Scientist: The target is a BFD-like [2Fe-2S]-binding domain-containing protein from Planctomycetota, possibly a single domain of it: MKPDDNLCLCFHVSRRKVEQFIRVEQPRRASELSQCFGAGTGCGWCRPFLQRLFDSSQPDSESLPEPERYQSDRQDYRQQQSGER

The starting design is this nanobody: QVQLQESGGGTVQPGGSLKLSCSAAPEIASSIKYMGWFRQAPGQEREFVAGIQLKGGSTYYADSVKGRFTISRDNAMNAVYLQMNSVKAEDTAVYYCAARLNPRVTSDADYLFYWGQGTQVTVSS

The two are predicted to dock like this:
């Protein structure tokens, strides 16, 4: 996953925006990333990956899935999440 | 229980201006860390518009509204405003106020916002 690829697909929040938010705002919990353009507040798929970036000492070096695989796995996740409203 | 209440919605001409307000119930006002605006047009998914962190005052805007909309808060920290300038037809939507409180538990629920009921903004000629 490249910096300009979207990490939160519900709100189109790029990996770069998440990493910049972490650096600038220094959140105390991963759930505070919801303050980064609403990340993690939609379907919830990206929350484990938000947590991984939050926990990392070098978020820009974290190995995240390729966009095609990421999108496909999210579709499977959403199908399991009836009533995602 | 009404936790957040929006006001200021209405009809506005393209290129015009409108100011939305959102006030928080006293029961949650001291716990709010973040307030923002989302919107949902008919047949579309809800999208982020603007947000403000109440601690440092940092503001965030969707690219589609940057330079046209301004989020602000009052000194009492009970309310936020969305000043909408240079409005376009694509700004037509129900606008929802959202607030994030201090997390009390470590769970997926910590990502969730409190939501208002929404206020309609219609941009028409």
């Amino acid at each position: 996953m490249k910096p300009d690829d979207n990490l939160c697909l519900c709100f189109h929040v790029s990996r770069r925006k998440v990493e910049q938010f972490i650096r600038v705002e220094q959140p105390r919990r991963a759930s505070e990333l919801s303050q980064c353009f609403g990340a993690g507040t939609g379907c919830g798929w990206c929350r484990p990956f938000l947590q991984r970036l939050f926990d990392s000492s070098q978020p820009d070096s974290e190995s995240l899935p390729e966009p095609e695989r990421y999108q496909s796995d999210r579709q499977d996740y959403r199908q399991q999440q009836s009533g995602e409203r | 229980q009404v936790q957040l209440q929006e006001s200021g919605g209405g009809t506005v001409q393209p290129g015009g201006s409108l100011k939305l307000s959102c006030s928080a119930a006293p029961e949650i006002a001291s716990s709010i860390k973040y307030m923002g605006w989302f919107r949902q047009a008919p047949g579309q998914e809800r999208e982020f518009v603007a947000g403000i962190q109440l601690k440092g005052g940092s503001t965030y805007y969707a690219d589609s509204v940057k330079g046209r909309f301004t989020i602000s808060r009052d000194n009492a920290m009970n309310a936020v405003y969305l000043q909408m300038n240079s409005v376009k037809a694509e700004d037509t939507a129900v606008y929802y106020c959202a607030a994030r409180l201090n997390p009390r538990v470590t769970s997926d629920a910590d990502y969730l916002f409190y939501w208002g009921q929404g206020t309609q903004v219609t941009v028409s000629s």

Numbering each chain sequentially, how does the nanobody sit?

Colleague: Every structure and outcome here is computed, with no binding measured. The binder's CDR3 places R100 against target S31, E32, S34 and Q35, Y111 against A30, S31, G40, R47 and L50, and F113 against S34 and T41. Binder Y34 and Q53 meet target Q35, while S58 and Y60 in CDR2 hydrogen-bond to target E25. In the framework, F38 covers target F11 and G38, F48 rests on F37, and D63 forms a salt bridge with K17.

Scientist: What does T106L+F113Y do to the binder?

Colleague: It ranks worse than the start. T106 only grazes target R29, while F113 lies against target S34 and T41, where tyrosine would need room for an extra hydroxyl. The variant has no reliable placement, so neither swap can be singled out.

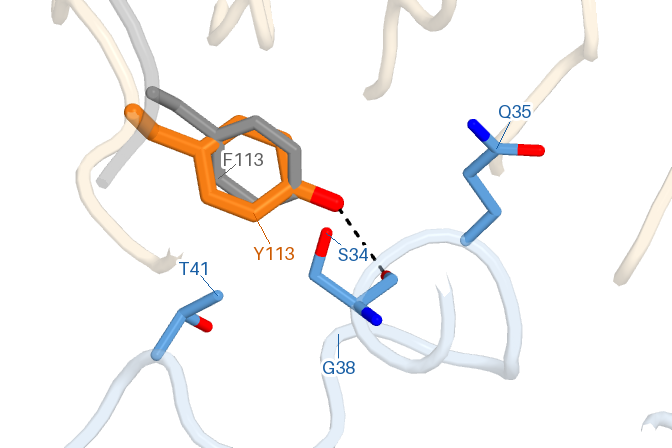
F113Y near target S34, Q35, G38 and T41, with the old side chain gray, the new one orange and target residues blue. Each close-up shows one of several predicted models, with close polar atoms joined by dashes; only those that persist from model to model count as bonds in the text.

Scientist: How about Q53R+R100G+D108E+Y111W?

Colleague: That is predicted to be deleterious. Glycine removes the R100 side chain that hydrogen-bonds to target S31 and S34. The other swaps enlarge residues facing target Q35 and the region around R47, D108's salt-bridge partner. The new contacts are uncertain, as is each swap's share of the loss.

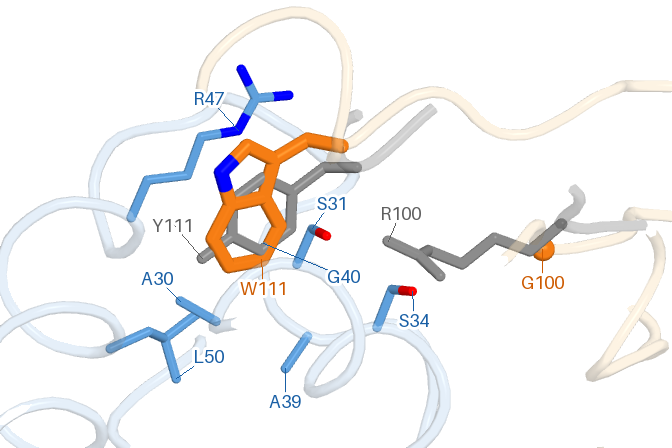
Y111W and R100G, with target residues including S31, S34, R47 and L50.

Scientist: And R100L alone?

Colleague: It ranks worse. Arginine hydrogen-bonds to target S34 and to both the backbone and side chain of S31. Leucine's side chain can do none of that, which suggests this spot needs a polar group, though the variant's pose is unresolved.

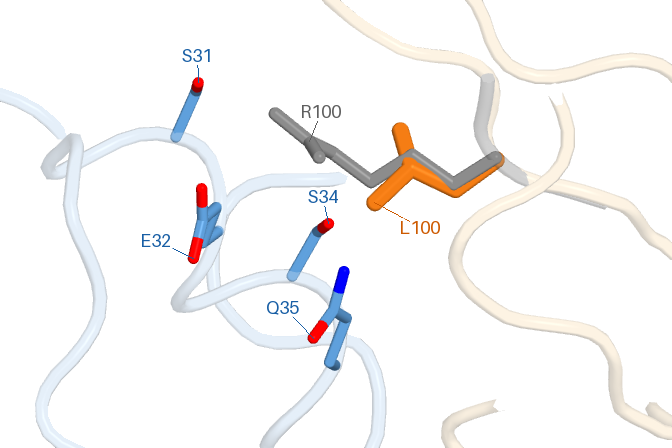
R100L overlaid on the earlier design's pose, beside target S31, E32, S34 and Q35.

Scientist: What happens with V105S?

Colleague: The swap is predicted to be neutral. This CDR3 valine has no consistent target contact, and serine only brushes target R29, so the position seems peripheral. The start remains the current lead.

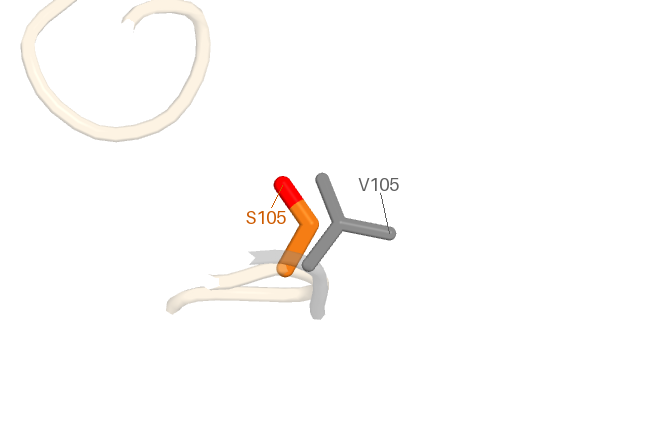
V105S, with no target residue near enough to be drawn.

Scientist: What about Y34M+S58D?

Colleague: This design ranks worse. In CDR1, methionine replaces the ring resting on target Q35. In CDR2, aspartate puts a negative charge where serine hydrogen-bonds to target E25, itself negative. Either lost packing or repulsion could be responsible, and there is no dependable pose to check.

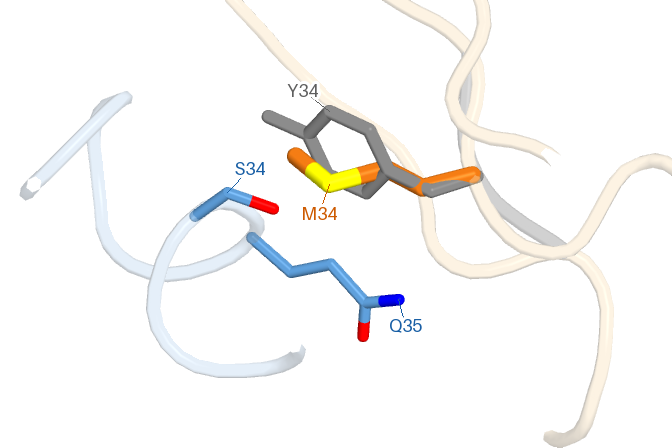
Y34M superimposed on the earlier design's pose, with target S34 and Q35.

Scientist: And Q53L?

Colleague: It ranks far better and becomes the current lead. Glutamine at this CDR2 position touches and hydrogen-bonds to target Q35. Leucine gives up the bond but packs against target F21 and E25 as well as Q35. The likely gain is a nonpolar fit against the phenylalanine ring and the carbon stems of the two polar side chains.

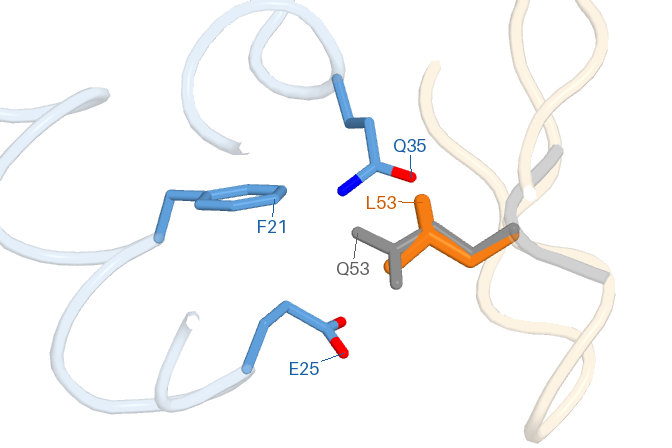
Q53L among target F21, E25 and Q35.

Scientist: Building on that, what does L53R+R100E+D110N+Y111W do?

Colleague: It ranks worse than the current lead. R53 keeps leucine's neighbours, adding salt bridges to target E25 and E32 and a hydrogen bond to Q35. E100 bonds to target S34 and Q35 but loses S31. W111 reaches target L33 but drops tyrosine's bond to the A30 backbone, and position 110 stays marginal. Perhaps an acid at 100 sits poorly near target E32. In any case, added salt bridges don't guarantee a better design.

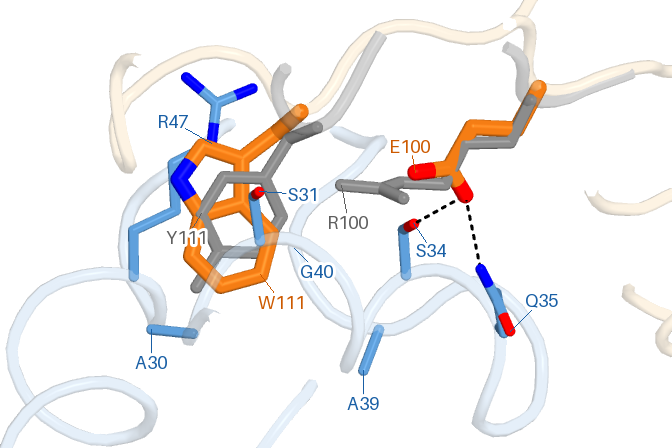
Y111W and R100E, with target residues including A30, S31, S34, Q35 and R47.

Scientist: How does L53T+F113N fare?

Colleague: It is predicted to be strongly deleterious. Both swaps make a hydrophobic side chain smaller and more polar, plausibly weakening the packing on target F21 at one site and on S34, G38 and T41 at the other. No clear binding arrangement emerges.

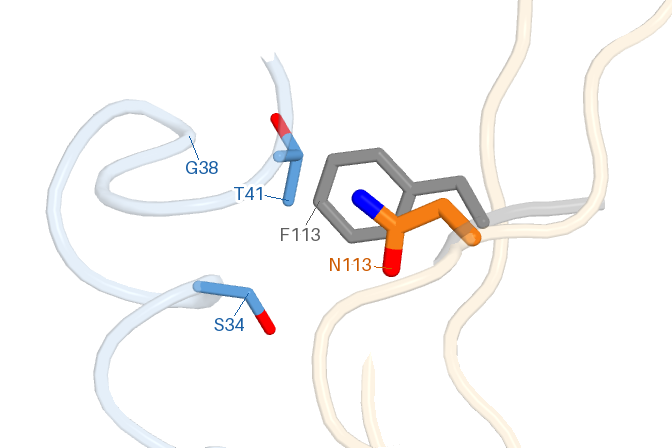
F113N beside target S34, G38 and T41.

Scientist: And Y34F+L53F+Y60W+Y111F?

Colleague: That ranks far worse. The tyrosines are all replaced by other aromatics, but their hydroxyls go, and Y60 hydrogen-bonds to target E25 while Y111 bonds to the target's A30 backbone. Larger side chains at 53 and 60 might also crowd target F21. With the pose uncertain, these remain possibilities.

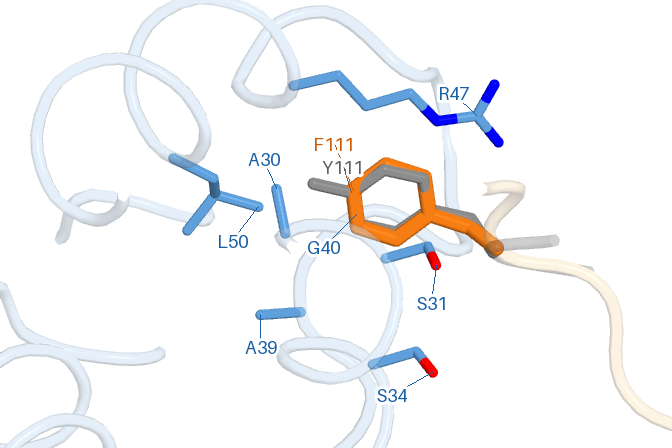
Y111F, with target residues including A30, S31, R47 and L50.

Scientist: What comes of K33Y+L53Y?

Colleague: A far worse ranking. K33, in CDR1, hardly reaches target Q35, whereas L53 sits among F21, E25 and Q35. Tyrosine may be too bulky for leucine's place, but the variant can't be positioned reliably and neither swap is isolated.

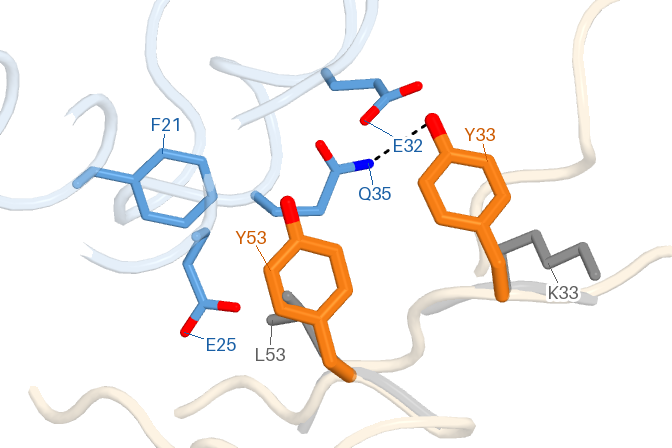
L53Y and K33Y near target F21, E25, E32 and Q35.

Scientist: What about Y34S by itself?

Colleague: The predicted effect is strongly deleterious. The binder's tyrosine lies against target Q35, and serine is probably too small to replace that surface. The model finds no convincing pose, so the ring may also help hold nearby binder residues in place.

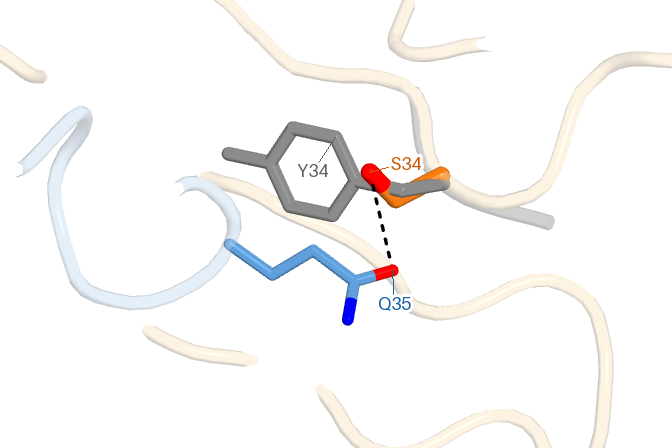
Y34S next to target Q35.

Scientist: How about S58R+Y60M+R100T+D110N?

Colleague: It ranks far worse. D110 is only at the fringe, but S58 and Y60 hydrogen-bond to target E25, and R100 to target S31 and S34. Disturbing both polar patches together could explain the drop, though the new contacts are unresolved.

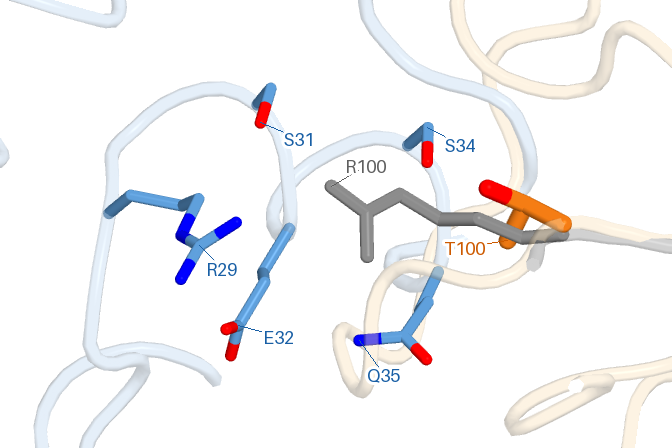
R100T laid over the earlier design's pose, with target R29, S31, E32, S34 and Q35.

Scientist: And F113Q?

Colleague: That swap is predicted to be highly deleterious. Phenylalanine offers a flat, nonpolar face to target S34, G38 and T41. Flexible, polar glutamine yields no trustworthy pose, which suggests that the ring's packing matters in its own right.

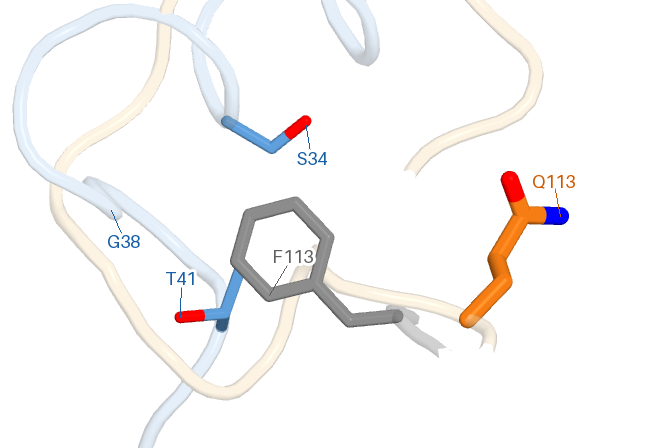
F113Q overlaid on the earlier design's pose, beside target S34, G38 and T41.

Scientist: What does R100N do?

Colleague: It ranks far worse. Asparagine keeps a hydrogen bond to target S34 but loses the bonds to S31 and the packing on E32 and Q35. Binder P103 also comes away from target R29, and Y111 stops packing against A30. New links from binder K33 to target E32, and from S107 and D110 to target S31, don't compensate. Polarity alone seems insufficient, and asparagine may be too short.

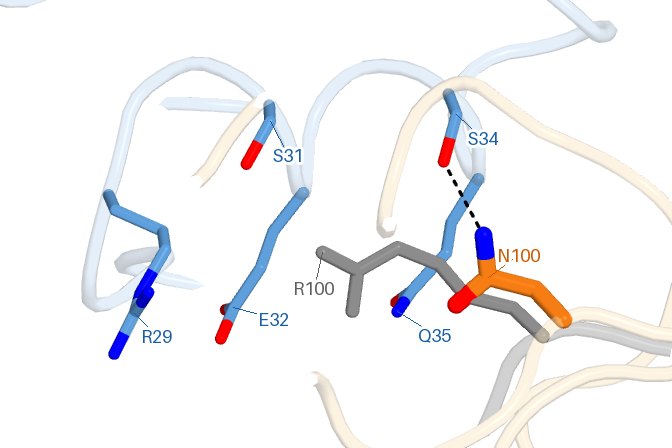
R100N among target R29, S31, E32, S34 and Q35.

Scientist: How does T106Y+D108N+Y111R+F113A compare?

Colleague: It is predicted to be strongly deleterious. In the current lead, T106 rests on target R29 and D108 only skims R47. Alanine strips away the F113 ring, while arginine replaces the Y111 ring with a positive charge near target R47. Either could hurt, but no firm placement is available to tell.

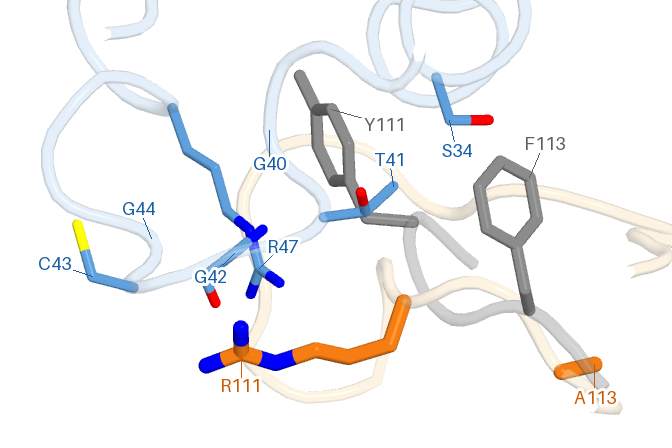
Y111R and F113A on the earlier design's pose, with target residues including S34, G40, T41 and R47.

Scientist: And L53R+Y60K+P103Y+Y111T?

Colleague: This one ranks far worse. Charged side chains replace both L53 and Y60 against target F21, threonine offers less surface to target R47 and L50, and CDR3 loses the proline touching R29. Widespread loss of packing is a reasonable guess, although the pose is undetermined.

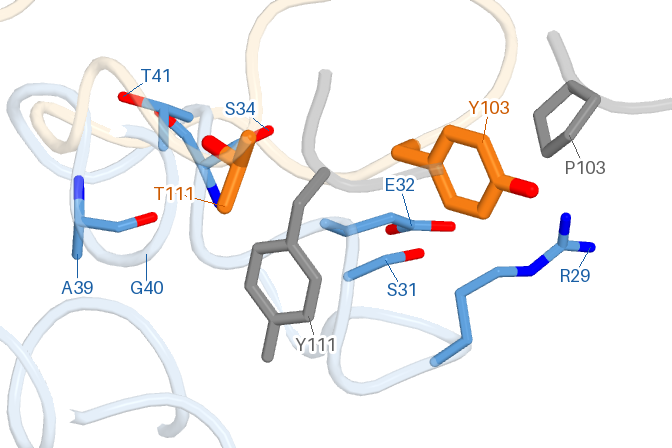
Y111T and P103Y on the earlier design's pose, with target residues including R29, S31, S34 and G40.

Scientist: What about K33S+G56S?

Colleague: The pair is predicted to be beneficial, and both join L53 in the current lead. Position 33 only grazes target Q35, before and after. G56 in CDR2 has no lasting contact, whereas serine hydrogen-bonds to target E25. That added donor is a plausible reason, though neither swap appears alone.

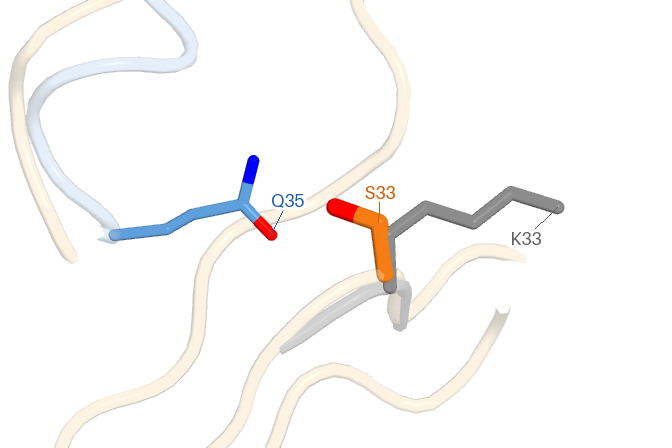
K33S next to target Q35.

Scientist: From there, what does K55R+R100Q+V105S+Y111W do?

Colleague: It ranks better, and all four swaps are kept. K55 has no stable contact in the preceding design, but R55 hydrogen-bonds to the target backbone at E25 and Q26 and lies against R28, despite their like charges. Q100 keeps the bond to the target's S31 backbone and adds one to Q35, giving up arginine's other contacts. W111 still packs against target A30, S31, R47 and L50, losing G40 and the A30 bond but gaining a backbone hydrogen bond with S34. S105 just brushes target R29, and binder S33 now bonds to Q35. Glutamine may reach where asparagine can't, but credit belongs to the set, especially as W111 also occurs in designs that rank worse.

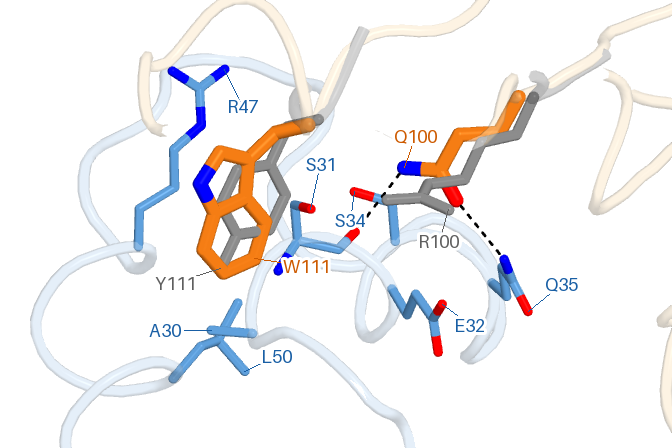
Y111W and R100Q, with target A30, S31, E32, S34, Q35, R47 and L50.

Scientist: Which design is best overall?

Colleague: That one, carrying K33S+Q53L+K55R+G56S+R100Q+V105S+Y111W. It ranks far better than the start, and its interface is predicted with confidence: QVQLQESGGGTVQPGGSLKLSCSAAPEIASSISYMGWFRQAPGQEREFVAGILLRSGSTYYADSVKGRFTISRDNAMNAVYLQMNSVKAEDTAVYYCAAQLNPRSTSDADWLFYWGQGTQVTVSS

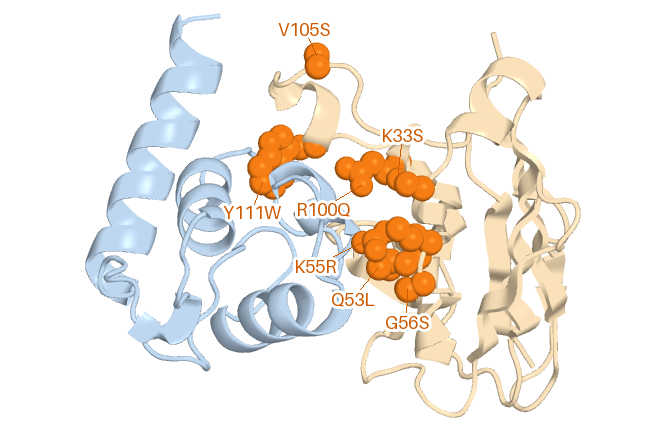
The whole final complex, with the target pale blue, the binder pale orange and side chains that differ from the start as orange spheres.

Scientist: So what does this target want from a binder?

Colleague: The predictions favor leucine at binder position 53, the clearest single gain, against target F21, E25 and Q35. They also favor aromatic packing: Y34 on target Q35, F113 on S34, G38 and T41, and tyrosine or tryptophan at 111 beside R47 and L50. Framework F38 and F48 stay in contact, but no swap tests them.

On the polar side, the best design offers hydroxyls at 56, 58 and 60 to target E25, and arginine at 55 to the nearby backbone, though that evidence comes from combined swaps. Position 100 seems to need a hydrogen-bond donor long enough to reach the target's S31 backbone, either arginine or, alongside its companion swaps, glutamine.

The predictions argue most directly against leucine or asparagine at binder position 100, serine at 34 and glutamine at 113. More tentatively, they discourage aromatic or charged side chains at 53, and acidic ones facing target E25 or E32.